Single changes to a minibinder against a Photobacterium SixA family protein

The target was a SixA phosphatase family protein from Photobacterium, and the sequence used may be one domain of it. The site was a largely hydrophobic patch of beta strands bordered by loops and helices. All structures and effects on binding described here were computed rather than measured.

Target sequence: MKLLYIVRHAKSSWDDPDLDDHDRPLNQRGLDNAADMAKRFSAWQALPQRILSSTAERAFQTAQFFEQALHPHPTELATTVGLYTDNAHEVVEIIQSVADEVDRLMVVCHNPAINELVARLGLKTENVPTCGVIVFAVHTQQWQAFGPENSQLLFFDYPKRLQ

Starting binder, 83 residues: MKKHLSKEEREKIIEYALKAIVEYAKQNDLDIAAAKKVWRKLFRNATSEALIKIYEEAKKAIEEEDYDEFPPKALAAIVEGEQ

The two are predicted to dock like this:
Amino acid sequence: MKLLYIVRHAKSSWDDPDLDDHDRPLNQRGLDNAADMAKRFSAWQALPQRILSSTAERAFQTAQFFEQALHPHPTELATTVGLYTDNAHEVVEIIQSVADEVDRLMVVCHNPAINELVARLGLKTENVPTCGVIVFAVHTQQWQAFGPENSQLLFFDYPKRLQ
Amino acid sequence: MKKHLSKEEREKIIEYALKAIVEYAKQNDLDIAAAKKVWRKLFRNATSEALIKIYEEAKKAIEEEDYDEFPPKALAAIVEGEQ
């Protein structure tokens, strides 16, 4: 059994109008939520072996919070431009290209691709919040076979203000 | 020291833990039947040591009526036991 953790990057800043979208960093709320979620995630002893992030600054910063919180657990953090996309199919292709020896994979990427992907995988929600973490069981030995028919929602978590 | 559970003891723990999964699914507007199906399979494949930990976490979740941390803690116990 493989595990897939899908993460929407934390909340980004619009404060600098001169930055390209790709380079927009997290805002203060995003920094606080990423730190909180990463700490909560690190208490889950089912930890990812690999974190694959979009190259976008807001996604990479979010991924860094998770990778740092997992120390000293050996987790590889890498980036790919292929996750900087609005297209769920492109996200699926990136996941399907992951080496099969990776059994626990986290991907950090963007809406609307995440909303579409998780809906195909069985999560009924109007929207995945920023810094939301959705966890699926993937019943395959090969990531190339990853898809809706072998994936089952286990749980999801997100920054909570009223609980 | 490892503990061994009888088949009957394992199924009692599994049914108890599934109560916590059902409540988690209700609170998060998830498909209850789908959640029960996937988690039953995971629990049945878990080691007895993992099930003992899962039982303690399920008791805590049910007593406190706070189910949000049960699925991740249950998964952690399952993954730890697969070593």

In the starting model, the binder gathered around the target strand running from Gln152 to Asp157. Binder residues in helices 1 and 2 and the loop between them met this strand, while helix 4 lay across the target's Phe155 and reached its Trp44, Gln45 and Ala46. Each mutant carried one change to the parent sequence, meaning the best design at that point, and was compared with it.

Threonine in place of the binder's Tyr24 was evaluated, and this mutant was predicted to bind far more weakly than the parent sequence. The tyrosine, in helix 1, had rested against the target's Phe155 and hydrogen bonded to the backbone of Phe156. With threonine, no reliable bound arrangement emerged. Threonine also has a hydroxyl, but was probably too short to reach that backbone or cover the ring. Tyr24 was kept.

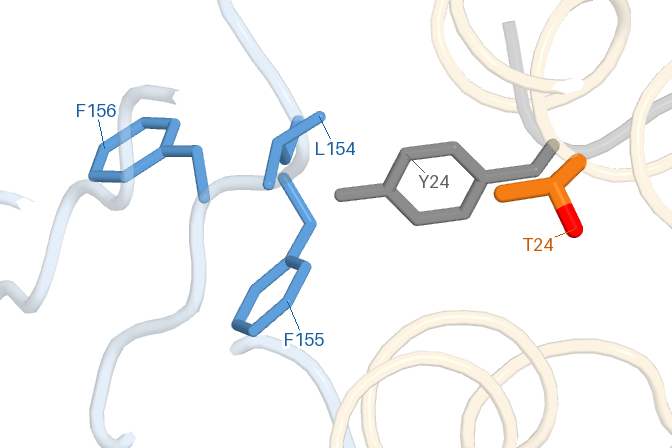
Threonine in place of Tyr24, with the old side chain gray, the new one orange, and target residues Leu154, Phe155 and Phe156 blue. Each close-up shows one of several predicted models, with close polar atoms joined by dashes; a bond that most other predictions lack is treated as absent in the text.

Against the target, the mutant with tryptophan in place of Leu75 was predicted to perform far worse than the parent sequence. This helix 4 leucine had nestled among the target's Leu3, Ala46, Leu154 and Phe155. The mutant could not be placed with confidence, so its contacts were unknown. A rigid indole was plausibly too large for a space that suited leucine, and the change was dropped.

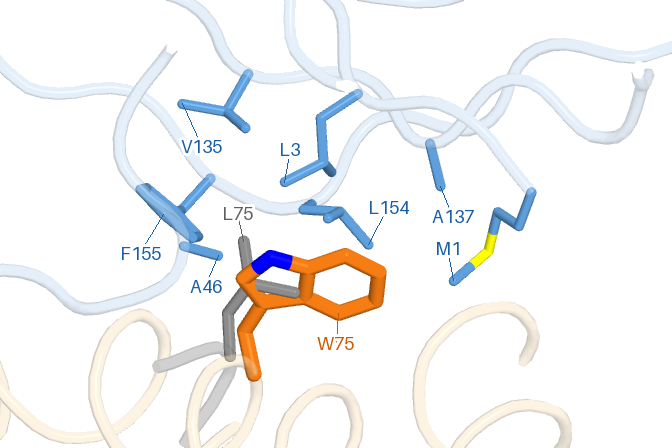
Tryptophan in place of Leu75, with target residues including Leu3, Ala46, Leu154 and Phe155.

With lysine in place of Pro72, the binder was expected to bind the target less strongly. The proline, in helix 4, had lain against the target's Trp44 and Phe155. Lysine kept those contacts and added packing and a salt bridge with Asp157, and elsewhere the binder's Lys41 gained contact with the target's His139. However, the new positive charge also sat near the target's Arg161. That repulsion, or the loss of proline's compact, rigid ring, may have outweighed the gains. Pro72 stayed.

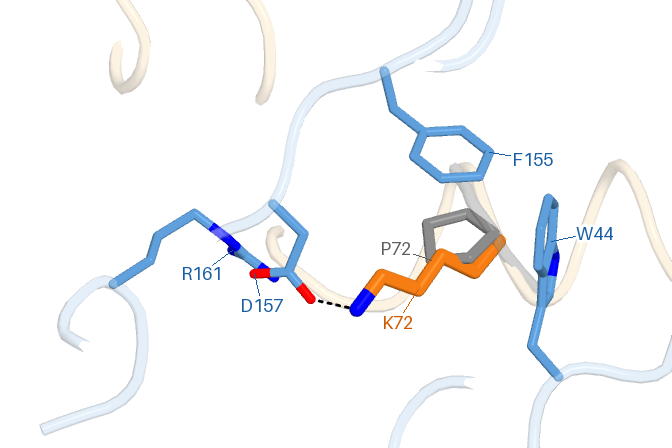
Lysine in place of Pro72, with target residues Trp44, Phe155, Asp157 and Arg161.

Introducing tyrosine in place of Pro72 greatly lowered the binder's predicted affinity. An aromatic ring might seem a natural partner for the target's Trp44 and Phe155, but the mutant had no dependable binding position. Together with the lysine result, this suggested that proline's small size or its constraint on the backbone mattered more than extra contact surface. The parent sequence stood.

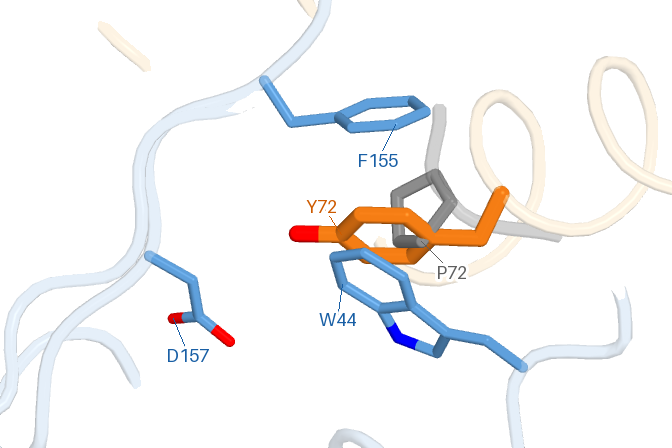
Tyrosine in place of Pro72, with target residues Trp44, Phe155 and Asp157.

Aspartate in place of Val79, set against the parent sequence, gave weaker predicted binding. The valine, in helix 4, had packed against the target's Ala46 and Arg104. Aspartate exchanged that packing for a salt bridge with Arg104. Charged groups must shed water to pair, and the bridge probably did not repay both this cost and the lost nonpolar contact. Val79 was retained.

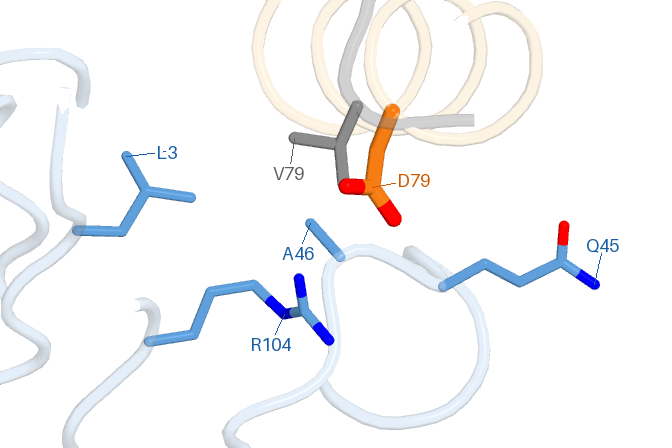
Aspartate in place of Val79, with target residues Leu3, Gln45, Ala46 and Arg104.

Phenylalanine in place of Tyr24 was evaluated, and this binder was computed to bind far more weakly than the parent sequence. Its placement on the target was uncertain, although it retained the ring that had met the target's Phe155. Only the hydroxyl was missing, which pointed to the hydrogen bond with the Phe156 backbone as important. Read alongside the threonine mutant, the position appeared to need a hydroxyl held out at the length of an aromatic ring, and tyrosine remained.

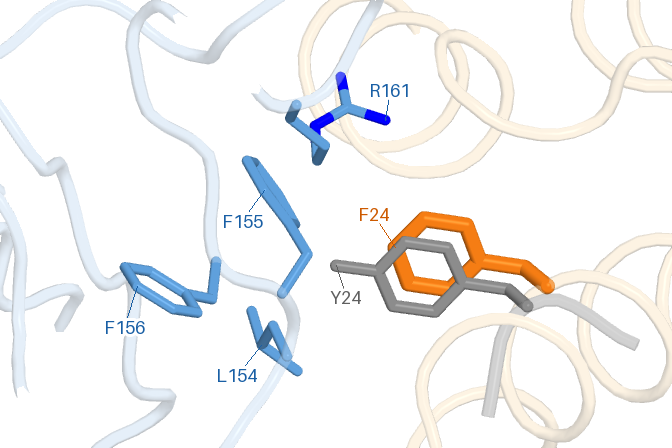
Phenylalanine in place of Tyr24, with target residues Leu154, Phe155, Phe156 and Arg161.

The mutant with phenylalanine in place of Leu42 performed worse against the target than the parent sequence in the predictions. From helix 2, leucine had contacted the target's Met1 and Leu154. Phenylalanine kept both and also reached Ala137, but the binder's Val38 lost its contact with Leu154. The larger ring may have disturbed the fit of the neighbouring helical turn. The change was not carried forward.

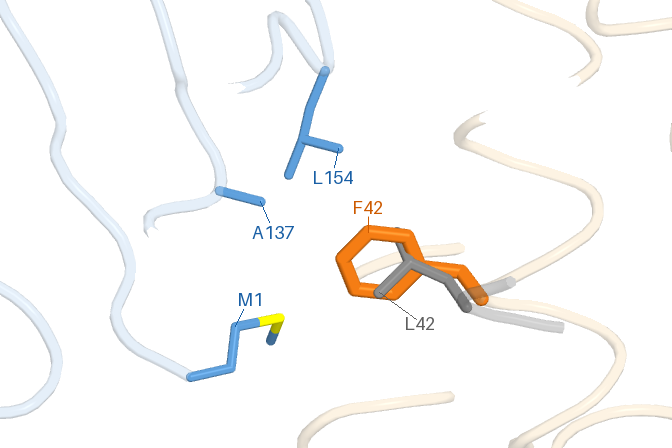
Phenylalanine in place of Leu42, with target residues Met1, Ala137 and Leu154.

Given valine in place of Leu42, the binder was predicted to hold the target less strongly. Valine lost the target's Met1 and only grazed Leu154, and the binder's Val38 again came away from Leu154. Since both a larger and a smaller hydrophobic residue fell short, leucine's length and shape seemed to matter here, and it was kept.

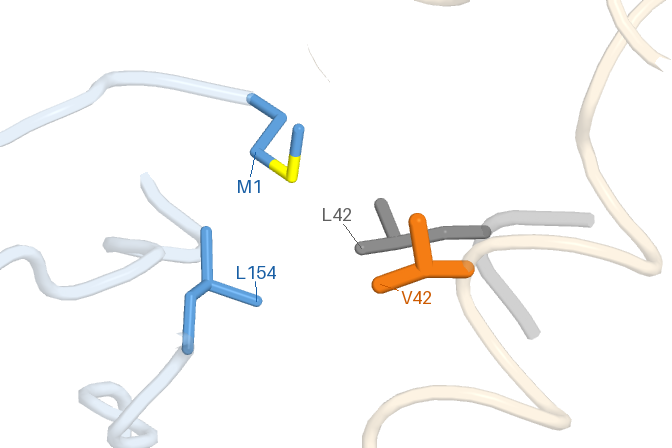
Valine in place of Leu42, with target residues Met1 and Leu154.

Putting leucine in place of Trp39 sharply reduced the computed affinity. This helix 2 tryptophan had both packed against the target's Leu154 and hydrogen bonded to its backbone. No trustworthy complex was obtained for the mutant. Leucine lacks the indole's broad face and its NH donor, and the result could not separate those losses. Trp39 stayed.

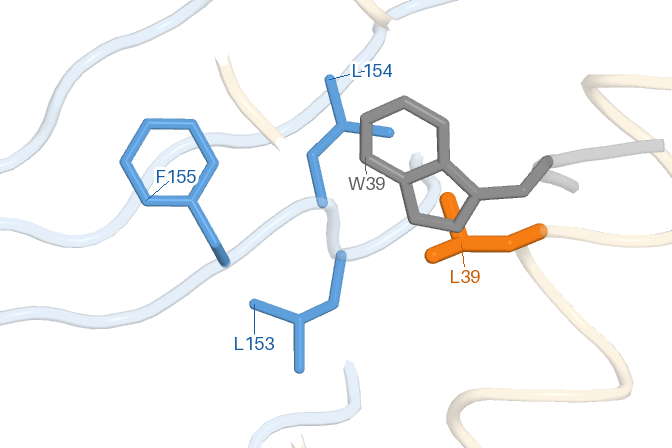
Leucine in place of Trp39, with target residues Leu153, Leu154 and Phe155.

Compared with the parent sequence, glutamine in place of Leu75 gave far weaker modelled binding. The mutant did not settle convincingly on the target. Glutamine is near leucine in size, but would have brought a polar amide among the target's Leu3, Ala46, Leu154 and Phe155, whose side chains offer no hydrogen bonds. With the tryptophan result, this implied a need for both moderate size and hydrophobicity. Leu75 was retained.

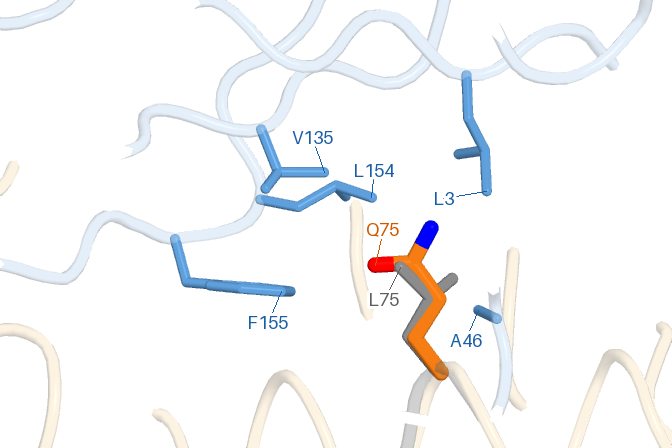
Glutamine in place of Leu75, laid onto the parent's pose, with target residues Leu3, Ala46, Val135, Leu154 and Phe155.

Lysine in place of Leu30 was evaluated, and the mutant was predicted to bind far more weakly than the parent sequence. The leucine, in the loop after helix 1, had leaned on the target's Leu153, whereas the mutant's binding position was left unresolved. A charged, flexible side chain was probably a poor cover for that nonpolar spot. The change was discarded.

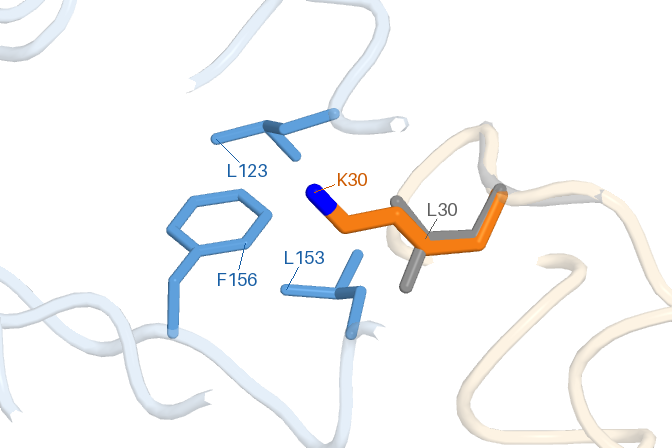
Lysine in place of Leu30, laid onto the parent's pose, with target residues Leu123, Leu153 and Phe156.

Against the target, the mutant with glycine in place of Ala76 was predicted to perform far better than the parent sequence. The alanine, in helix 4, had pressed against the target's Gln45, while glycine only brushed Trp44, Gln45 and Ala46. These lighter contacts did not explain so large a gain, particularly as glycine usually destabilizes a helix. Removing the methyl group may have let the helix sit more comfortably against the target. This mutant became the parent sequence.

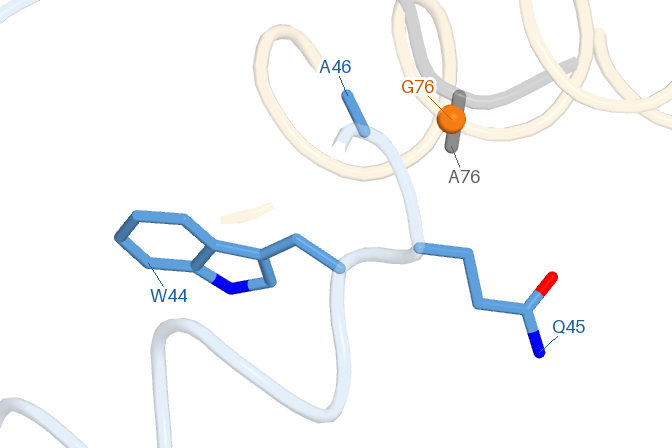
Glycine in place of Ala76, with target residues Trp44, Gln45 and Ala46.

With glycine in place of Asp68, the binder was expected to bind the target more strongly. The aspartate, in helix 4, had made no consistent target contact, and glycine came only marginally within reach of the target's Arg161. The contacts offered no clear reason for the gain, though greater local backbone freedom was one possibility. Gly68 was carried forward with Gly76.

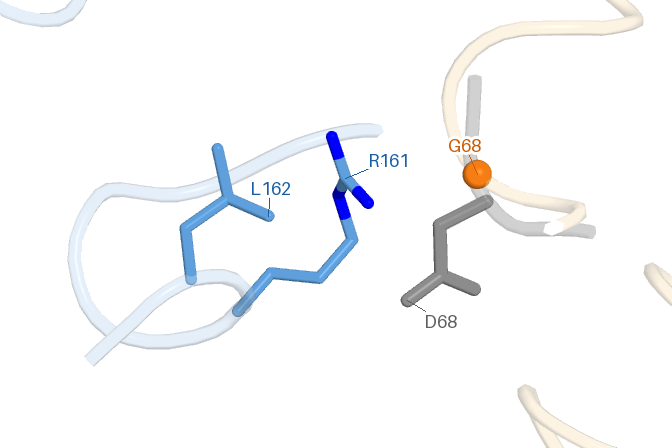
Glycine in place of Asp68, with target residues Arg161 and Leu162.

Introducing leucine in place of Glu80 raised the predicted affinity. The glutamate, in helix 4, had only skimmed the target's Gln45, whereas leucine packed against both Gln45 and Leu47. Elsewhere, the binder's Asn28 gained contact with the target's Phe156, while its Leu75 and Val79 lost contact with the target's Ala46. Extending the nonpolar surface onto Leu47 was a likely source of the gain, although those shifts may also have contributed. Leu80 joined the parent sequence.

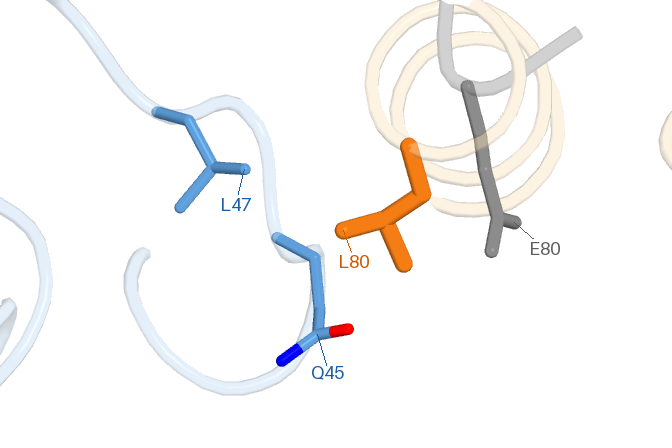
Leucine in place of Glu80, with target residues Gln45 and Leu47.

Arginine in place of Lys41, set against the parent sequence, was about equivalent in predicted binding. In this parent, the helix 2 lysine lay against the target's His139. Arginine kept that contact and added a hydrogen bond to the histidine, which perhaps did little more than replace bonds to water. Lys41 was kept.

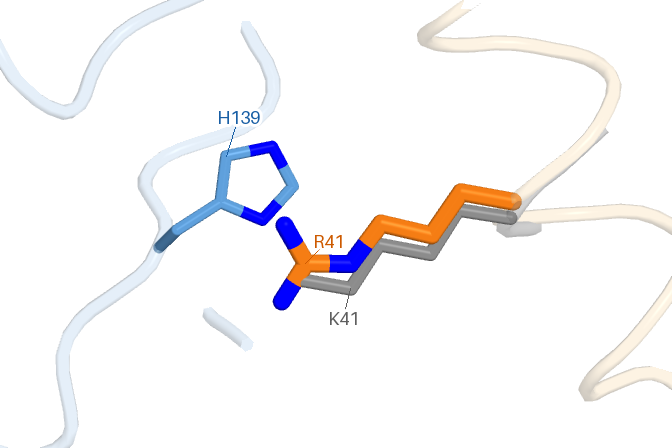
Arginine in place of Lys41, with target residue His139.

Alanine in place of Val38 was evaluated, and this binder was computed to bind about as strongly as the parent sequence. The valine, in helix 2, had touched the target's Gln152 and Leu154, and alanine reached only Gln152. The binder's Leu75 regained the target's Ala46, while its Asn28 lost the target's Phe156. Valine's extra bulk seemed dispensable, possibly because other binder residues still covered Leu154. With no clear gain, Val38 remained.

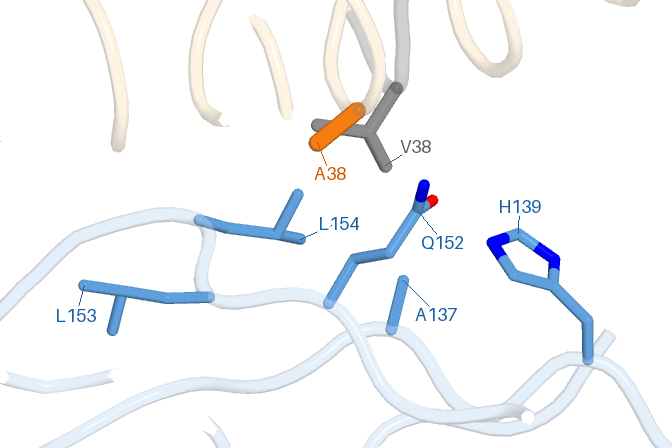
Alanine in place of Val38, with target residues including Gln152, Leu153 and Leu154.

The mutant with valine in place of Leu42, now made from the updated parent sequence, was predicted to perform worse than that parent. This time valine held the target's Met1 but lost Leu154. The binder's Asn28 also left the target's Phe156, and its Glu69 lost both a hydrogen bond to the target's Trp44 and a close approach to the like-charged Asp157. In both backgrounds valine appeared too short to pack against Met1 and Leu154 together. Leu42 stayed.

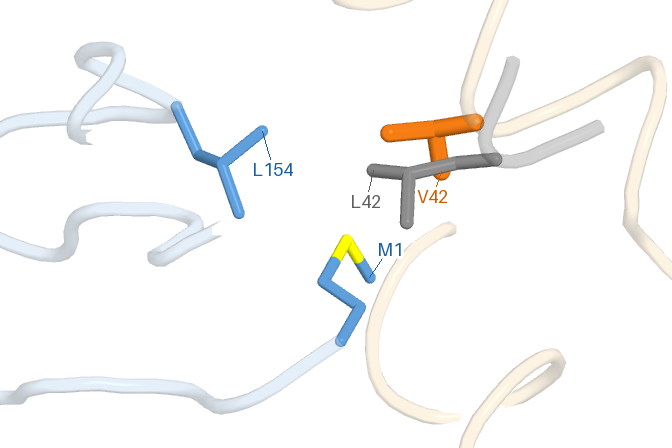
Valine in place of Leu42 in the updated parent sequence, with target residues Met1 and Leu154.

The best design overall carried glycine in place of Asp68, glycine in place of Ala76 and leucine in place of Glu80. It was predicted to bind far better than the starting binder, and its interface was modelled with confidence.

Final binder sequence: MKKHLSKEEREKIIEYALKAIVEYAKQNDLDIAAAKKVWRKLFRNATSEALIKIYEEAKKAIEEEDYGEFPPKALGAIVLGEQ

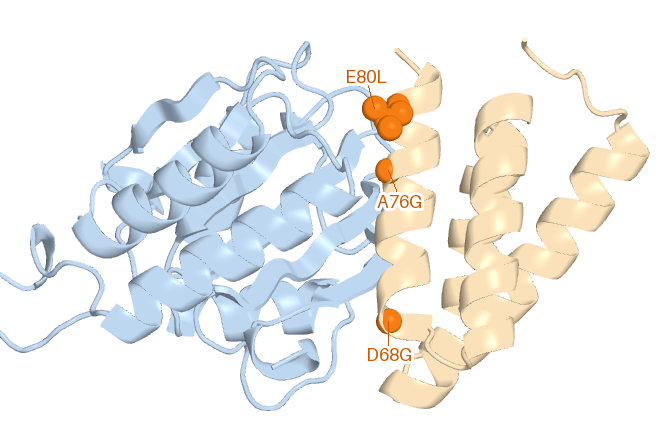
The whole final complex, with the target pale blue, the binder pale orange, and the side chains that differ from the start as orange spheres.

Taken together, the predictions favored a binder that covered the target's Leu153, Leu154 and Phe155 with well-fitted nonpolar side chains and hydrogen bonded to the backbone of that strand. The binder's Tyr24 and Trp39 each combined packing with such a bond, and replacements unable to do both fared far worse. Leucine was favored at binder positions 30, 42 and 75, proline at 72 and valine at 79. Positions 38 and 41 tolerated the conservative changes tried. All the gains came in helix 4, from glycine at 76 above all, glycine at 68, and a leucine at 80 that reached the target's Leu47.

The predictions argued against extra bulk at binder positions 42, 72 and 75, shorter side chains at 24, 39 and 42, and polar or charged residues at 30 and 75. They also disfavored the charged replacements at 72 and 79, where modelled binding weakened even though a new salt bridge formed.